# Reading a minibinder's interface with a bacterial dUTP diphosphatase

The surface we are looking at is an exposed strand edge, a neighbouring strand and a few loops on a bacterial dUTP diphosphatase, an enzyme that hydrolyses dUTP. An 88-residue minibinder lies across it.

Here is the target: MILVKLLHPEAQVPTVAHAGSDLGFDLYSIEDVVLPPGVPVKVRTGIAVEGPPGCGFVLGDRSSMAARGITYAGGRIDAGYRGEILVCLINVNQPVYSLRTGHNNTGAVTAVHLDVSDVSVTLRKGDRIAQMSPFEARTGLEVSVVEELSESTRGAGGFGSSGR

And here is the starting binder: MRIRIDIEEREDHYFAVAIVTPEQLGPGAEEPVIASPTIPKSLVLIPARIEQHALAMVQAVFGPDARIRIRRIEKRGNRYRVDVEVLN

The two are predicted to dock like this:
């Protein structure tokens, strides 16, 4: 069971994107926001969540957001996190420059003007901005550097030369 | 070679200007060239964006193969001063 706390009157409960076949839950924006190109923006959902013990969440792109040139930065929600879920989005569309030239009476170029495209994306309150999927990971594992790894079950069962 | 780009914040846009003198254009040049874009405020001026605008202005004057290095970006009030090195 996933528990949801509504932190804002405009917050929406996460919904299954496709009933019976989808493991993700849609998250909704509670605000209108402009995503300038190349600038990470934290978008509010107005919710906090709790999964089963040891269950965190992974945020992912929606295909419709990816098609608009929007991806996300950061994507894990630890099992113990009880704050508002913020979705960090990055608009990766690139501005396009176009050139216009000015000339003097002899035809020589004396001025160059650049027009710069506005590739900003506007999100509206109530837009679906990410998917959230529950996950559990093994924790508490230690990392150790060794010179040798053990033989597999296909080996002779002997010990490698991993030193001492 | 060094070029200065001044960017001024206006009410609803940024206005950037570079003036390249005949001395900077090399032998045979007799008139200055002014490179200028009007930049929508939706294009927030972070350092990487400023570099992108600077490169576009330099390439508009010196050709599509021109390369740059940003030496310094200073903000004073409503103006940015960008010192640009044009690379050979």
């Amino acid at each position: 069971m996933i528990l949801v706390k509504l932190l804002h009157p405009e917050a929406q409960v996460p919904t299954v994107a496709h009933a019976g076949s989808d493991l993700g839950f849609d998250l909704y924006s509670i605000e209108d926001v402009v995503l300038p190109p190349g600038v990470p923006v934290k978008v509010r959902t107005g919710i906090a969540v709790e999964g089963p013990p040891g269950c965190g969440f992974v945020l992912g792109d929606r295909s419709s957001m990816a098609a608009r040139g929007i991806t996300y930065a950061g994507g894990r929600i630890d099992a113990g996190y009880r704050g508002e879920i913020l979705v960090c989005l990055i608009n990766v569309n690139q501005p396009v420059y176009s050139l216009r030239t000015g000339h003097n009476n002899t035809g020589a170029v004396t001025a160059v003007h650049l027009d710069v495209s506005d590739v900003s994306v506007t999100l509206r309150k109530g837009d679906r901005i990410a998917q959230m999927s529950p996950f559990e990971a093994r924790t508490g594992l230690e990392v150790s550097v060794v010179e040798e790894l053990s033989e597999s079950t296909r080996g002779a069962g002997g010990f490698g030369s991993s030193g001492r | 070679m060094r070029i200065r780009i001044d960017i001024e914040e206006r009410e609803d846009h940024y206005f950037a200007v570079a003036i390249v003198t005949p001395e900077q254009l090399g032998p045979g040049a007799e008139e200055p060239v002014i490179a200028s874009p009007t930049i929508p405020k939706s294009l927030v001026l972070i350092p990487a964006r400023i570099e992108q605008h600077a490169l576009a202005m330099v390439q508009a004057v010196f050709g599509p193969d021109a390369r740059i290095r940003i030496r310094r970006i200073e903000k004073r009030g409503n103006r940015y001063r960008v010192d640009v090195e044009v690379l050979n």

All structures here are computed, and we judge each sequence change by how a structure prediction model rates the interface, with nothing measured.

The binder's third strand pairs, backbone to backbone, with target T110 and V112. The following loop reaches target P36, P37, P95, V116 and D118, and the binder's first helix covers target Y97 and L114. Each candidate makes substitutions in the template, the best binder so far, and is compared with it.

## 1. L43->R

We begin in the binder's loop with L43->R, which comes out behind in the prediction. The leucine rests against target P37, P95 and V116. With arginine, the model cannot place the binder reliably, so we have no new contacts to read. A long, charged chain may fit poorly here.

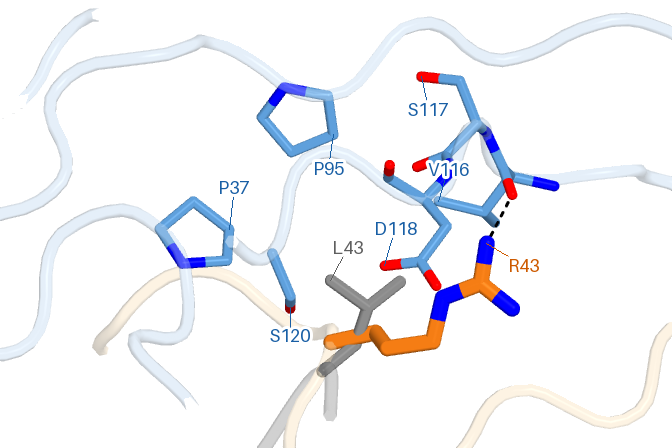
L43->R near target P37, P95, V116 and D118, with the old side chain gray, the new one orange and the target's residues blue. Each close-up shows one of several predicted models, with close polar atoms joined by dashes; a bond that most other predictions lack is treated as absent in the text.

## 2. A35->R and T38->I

Together, A35->R and T38->I in the third strand rank lower. Originally, A35 just grazes target V112, and T38 grazes target L114 and V116. The variant's position is uncertain. Extra bulk might disturb the strand pairing, but we cannot tell which substitution is responsible.

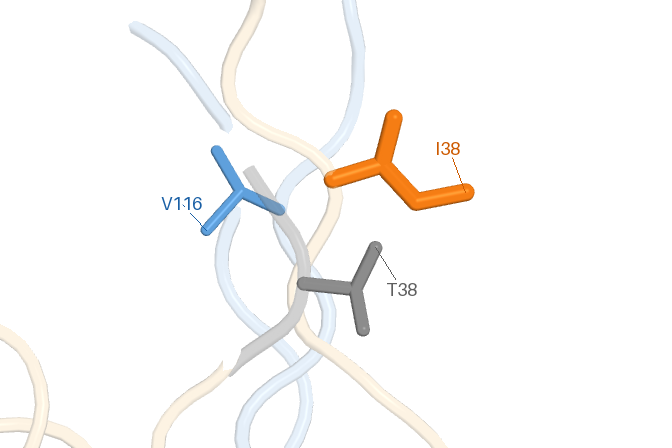
T38->I beside target V116.

## 3. R49->N

In the first helix, R49->N is expected to hurt. The arginine lies against target P37 and hydrogen-bonds to its backbone. No dependable complex emerges with asparagine, which is plausibly too short and polar to cover that proline ring.

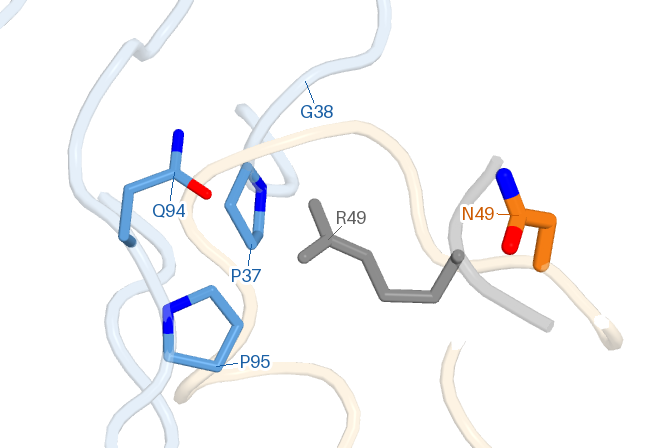
R49->N, overlaid on the template's pose, with target P37, Q94 and P95.

## 4. A60->M

Further along the helix, A60->M is inferior by the score. The alanine only brushes target L99, V112 and L114. Methionine might seem a natural partner for that greasy patch, yet the docking becomes uncertain, perhaps because there is little room.

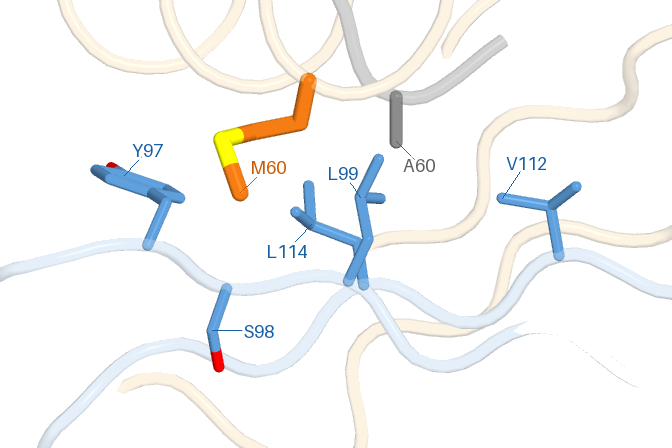
A60->M among target L99, V112 and L114.

## 5. S36->M and R49->E

Predicted affinity is lower with S36->M and R49->E. The strand's S36 pairs with the backbone of target V112 and hydrogen-bonds to target H113, while R49 meets target P37. Methionine lacks serine's hydroxyl, and glutamate cannot donate arginine's hydrogen bond. Either could matter, and the model offers no trustworthy pose.

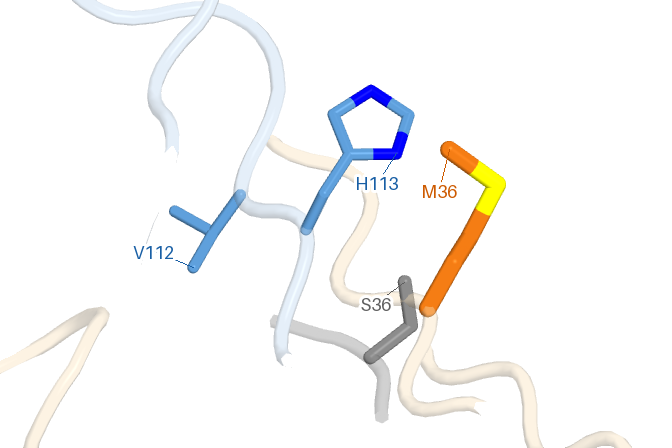
S36->M next to target V112 and H113.

## 6. M57->A

Trimming the helix with M57->A ranks lower. The methionine leans on target L114, and with alanine the model loses confidence in the complex. The loss may be hydrophobic contact with the target, or support within the binder itself.

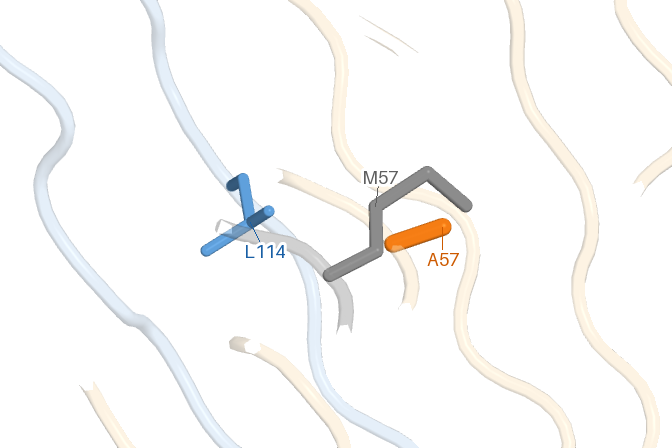
M57->A, superimposed on the template's pose, facing target L114.

## 7. A60->S and V61->D

The helix substitutions A60->S and V61->D come out behind in the prediction. Both original residues lightly touch target V112, and A60 also approaches target L99 and L114. A hydroxyl and a charge probably sit badly beside these nonpolar groups, though the variant has no settled pose and we cannot separate the effects.

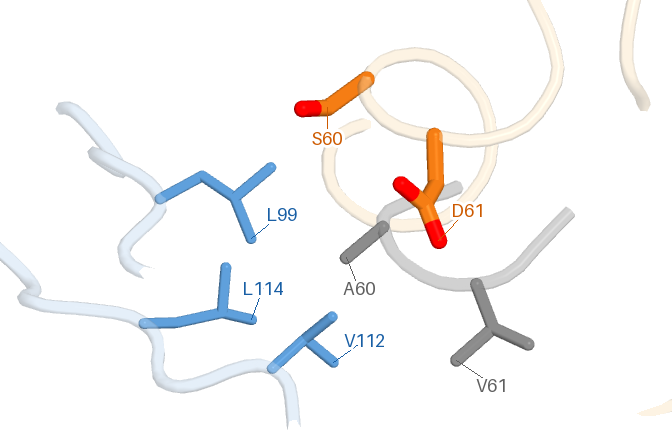
A60->S and V61->D, laid over the template's pose, near target L99, V112 and L114.

## 8. E31->I and S36->T

Combining E31->I with S36->T is expected to hurt. E31, in the loop before the third strand, hydrogen-bonds to target N104 and rests on target T110; S36 engages target V112 and H113. Isoleucine gives up a polar group, and threonine adds a branch at the paired strand. The model's placement is too doubtful to show which matters.

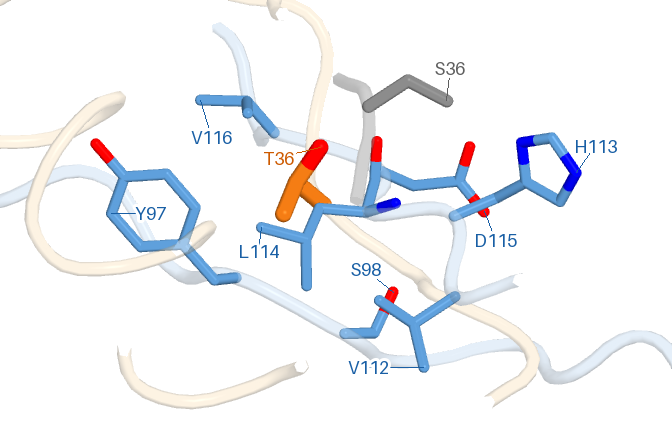
S36->T, shown on the template's pose, with target V112, H113 and L114.

## 9. L43->F and A56->R

With L43->F in the loop and A56->R in the helix, the binder is inferior by the score. L43 nestles against target P37, P95 and V116, and A56 sits against target Y97. Both replacements are larger, so crowding is possible, but there is no reliable complex in which to check.

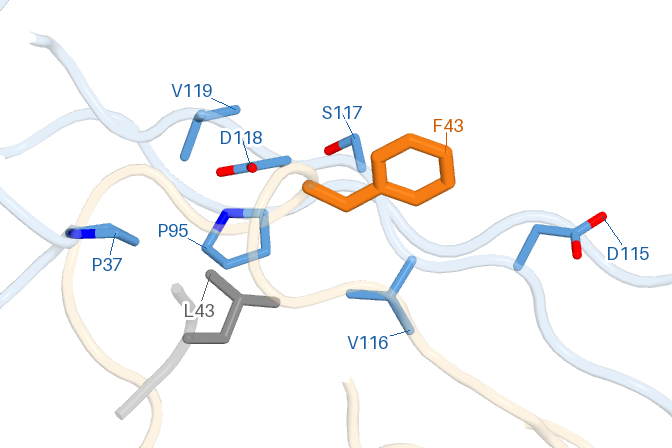
L43->F, overlaid on the template's pose, among target P37, P95, V116 and D118.

## 10. L43->Y

On its own, L43->Y ranks lower. Leucine's contacts with target P37, P95 and V116 give way to an unresolved binding mode. Tyrosine can both stack and hydrogen-bond, but its long ring system may not fit here. Our template is still the starting design.

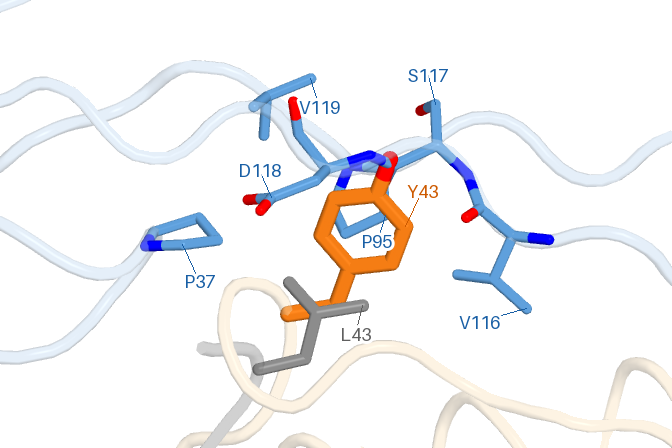
L43->Y, superimposed on the template's pose, near target P37, P95, V116 and D118.

## 11. L43->H

At the same position, L43->H comes out far ahead in the prediction. Histidine keeps leucine's contacts with target P37 and P95 and trades target V116 for D118. It hydrogen-bonds both to D118 and to the backbone of target V119. Elsewhere, binder T38 gains backbone pairing with target L114.

We can infer that this site rewards a compact ring with well-placed polar atoms. Leucine and phenylalanine lack those atoms, while arginine and tyrosine carry theirs further out. This candidate becomes the template.

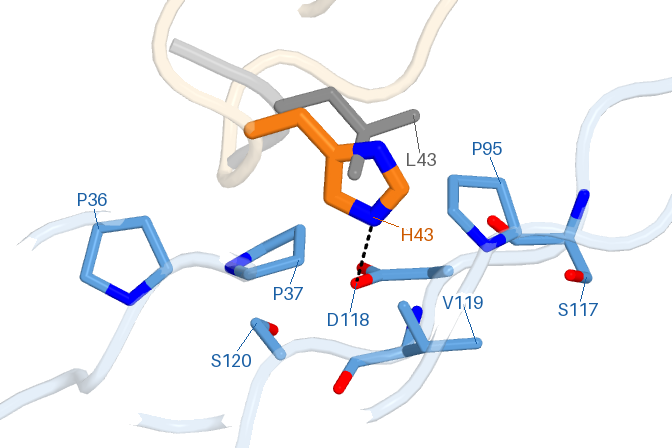
L43->H with target P37, P95, D118 and V119.

## 12. R49->M

Predicted affinity is higher with R49->M in the helix. In the current template, arginine lies across target P37 and P95 and hydrogen-bonds to target Q94 and the P37 backbone. Methionine loses those bonds but keeps both proline contacts. Binder A60 also settles against target L99 and L114, while binder M57 leaves L114.

So a long nonpolar reach may matter more here than charge. That fits the earlier asparagine and glutamate results, although those used a different template and glutamate never came alone. We carry M49 forward with H43.

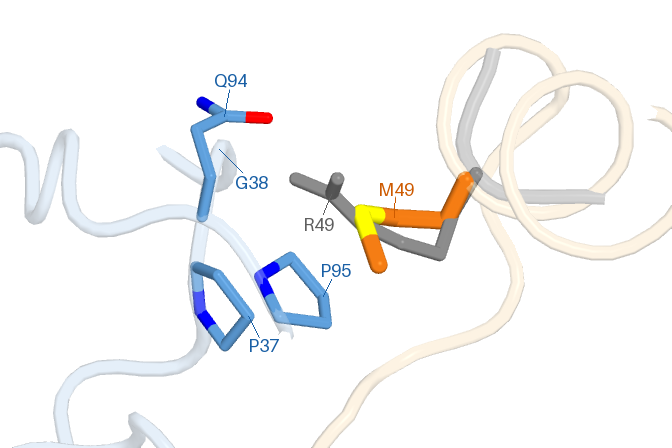
R49->M beside target P37, Q94 and P95.

## 13. S42->G and A56->P

The pair S42->G and A56->P ranks far lower. The loop's serine hydrogen-bonds to target D118 and S120, whereas glycine merely skims target V34, P36, P37 and S120. Proline keeps alanine's contact with target Y97, but tends to distort a helix.

Binder A60 loses target L114, and new hydrogen bonds, from binder H43 to the target S117 backbone and between binder Q52 and target Y97, do not compensate. Either substitution could account for the drop.

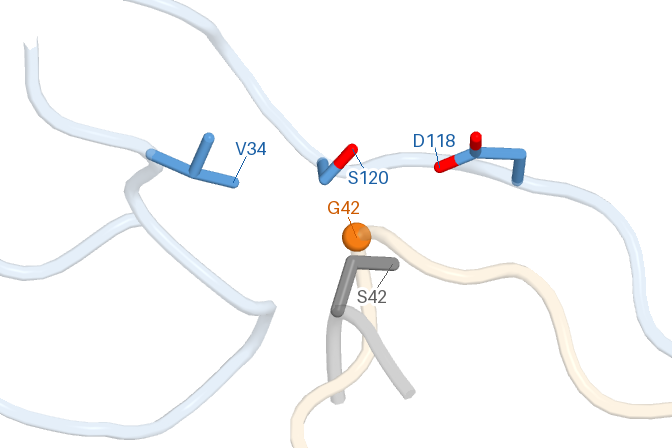
S42->G near target V34, D118 and S120.

## 14. E31->N

E31->N leaves the prediction about level. In this template the loop's glutamate simply rests on target T110, and asparagine does likewise, while binder V33 picks up target A111. The negative charge appears dispensable. The template keeps E31.

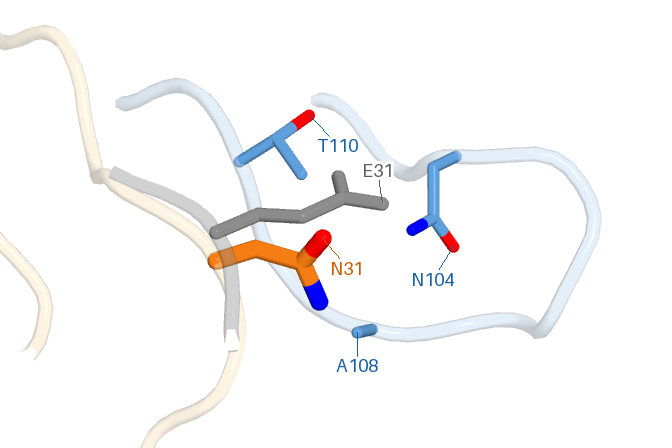
E31->N with target N104, A108 and T110.

## 15. P40->W

Back in the loop after the strand, P40->W is expected to hurt badly. Proline fits against target V116 and D118, and with tryptophan the model finds no convincing arrangement. The large ring may crowd the target, and losing proline's rigidity may loosen the loop carrying S42 and H43.

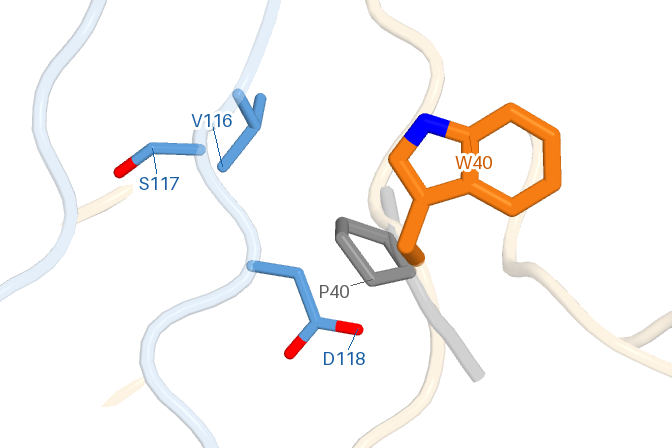
P40->W, laid over the template's pose, beside target V116, S117 and D118.

## 16. V44->I and A60->D

A candidate with V44->I and A60->D is far inferior by the score. The loop's V44 contacts target P36 and V39, and the helix's A60 contacts target L99 and L114. The variant cannot be placed with confidence. A charge against leucines is the more obvious suspect, but the extra bulk of isoleucine may contribute too.

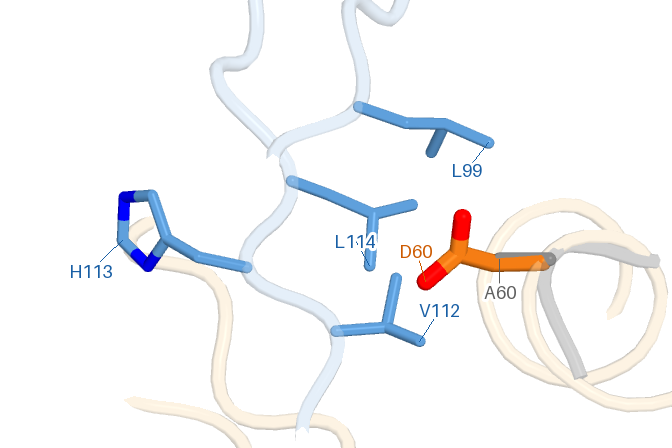
A60->D, shown on the template's pose, among target L99, V112 and L114.

## 17. I34->T and P37->M

In the binder's third strand, I34->T with P37->M comes out ahead in the prediction. Threonine preserves isoleucine's backbone pairing with target T110 and V112. Where the binder's proline touches target L114, methionine spreads across target Y97, L114 and V116.

The pairing also extends: binder S36 bonds to the target L114 backbone, and binder T38 bonds to the V116 backbone and to H113. Meanwhile, binder H43 and Q52 lose their packing against target P95, and M49 leaves target P37. Replacing proline may let the strand lie more regularly while filling a hydrophobic patch, though neither substitution is tested alone. We keep both.

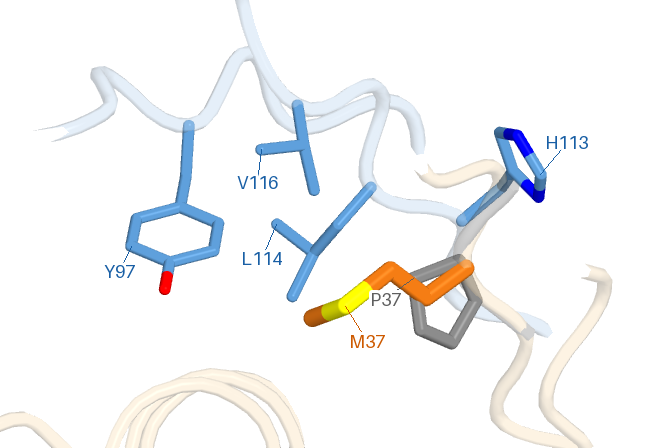
P37->M against target Y97, H113, L114 and V116.

## What the predictions favor

Candidate 17 is the best design overall. It carries I34->T, P37->M, L43->H and R49->M, ranks far higher than the start, and has a confidently predicted interface.

Its sequence is: MRIRIDIEEREDHYFAVAIVTPEQLGPGAEEPVTASMTIPKSHVLIPAMIEQHALAMVQAVFGPDARIRIRRIEKRGNRYRVDVEVLN

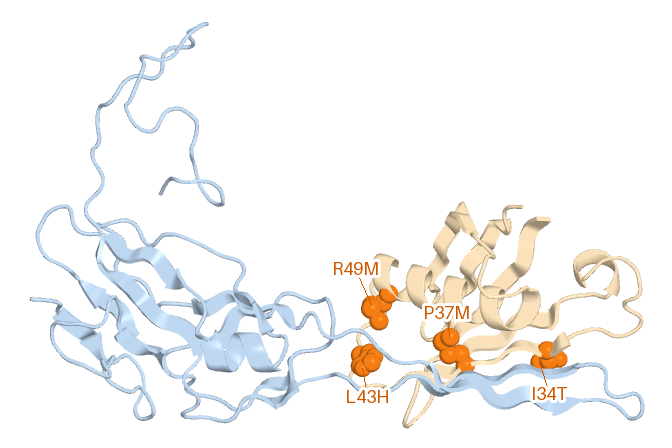
The whole final complex, with the target pale blue, the binder pale orange and the side chains that differ from the start as orange spheres.

First, the predictions favor an extended strand pairing, with binder T34, S36 and T38 running along target T110 to V116. The small hydroxyl side chains at 36 and 38 suit target H113, and methionine at binder position 37 covers target Y97, L114 and V116.

Second, they favor a closely fitted loop around target D118, with a rigid P40, a hydrogen-bonding S42 and, most clearly, histidine at 43. Binder V44 adds nonpolar contact with target P36 and V39.

Third, they favor a helix with a long nonpolar side chain at 49 against target P95, H53 hydrogen-bonding to target Y97, and alanines at 56 and 60 where the surfaces come close. Binder position 31, at the edge, tolerates asparagine.

The predictions argue against arginine or tyrosine at binder position 43, tryptophan at 40, asparagine at 49 and methionine at 60, and against trimming M57, at least in the starting design. From paired substitutions, and so less certainly, they also discourage proline in the helix, losing the hydroxyl at 42, and polar or charged groups facing target L99, V112 and L114.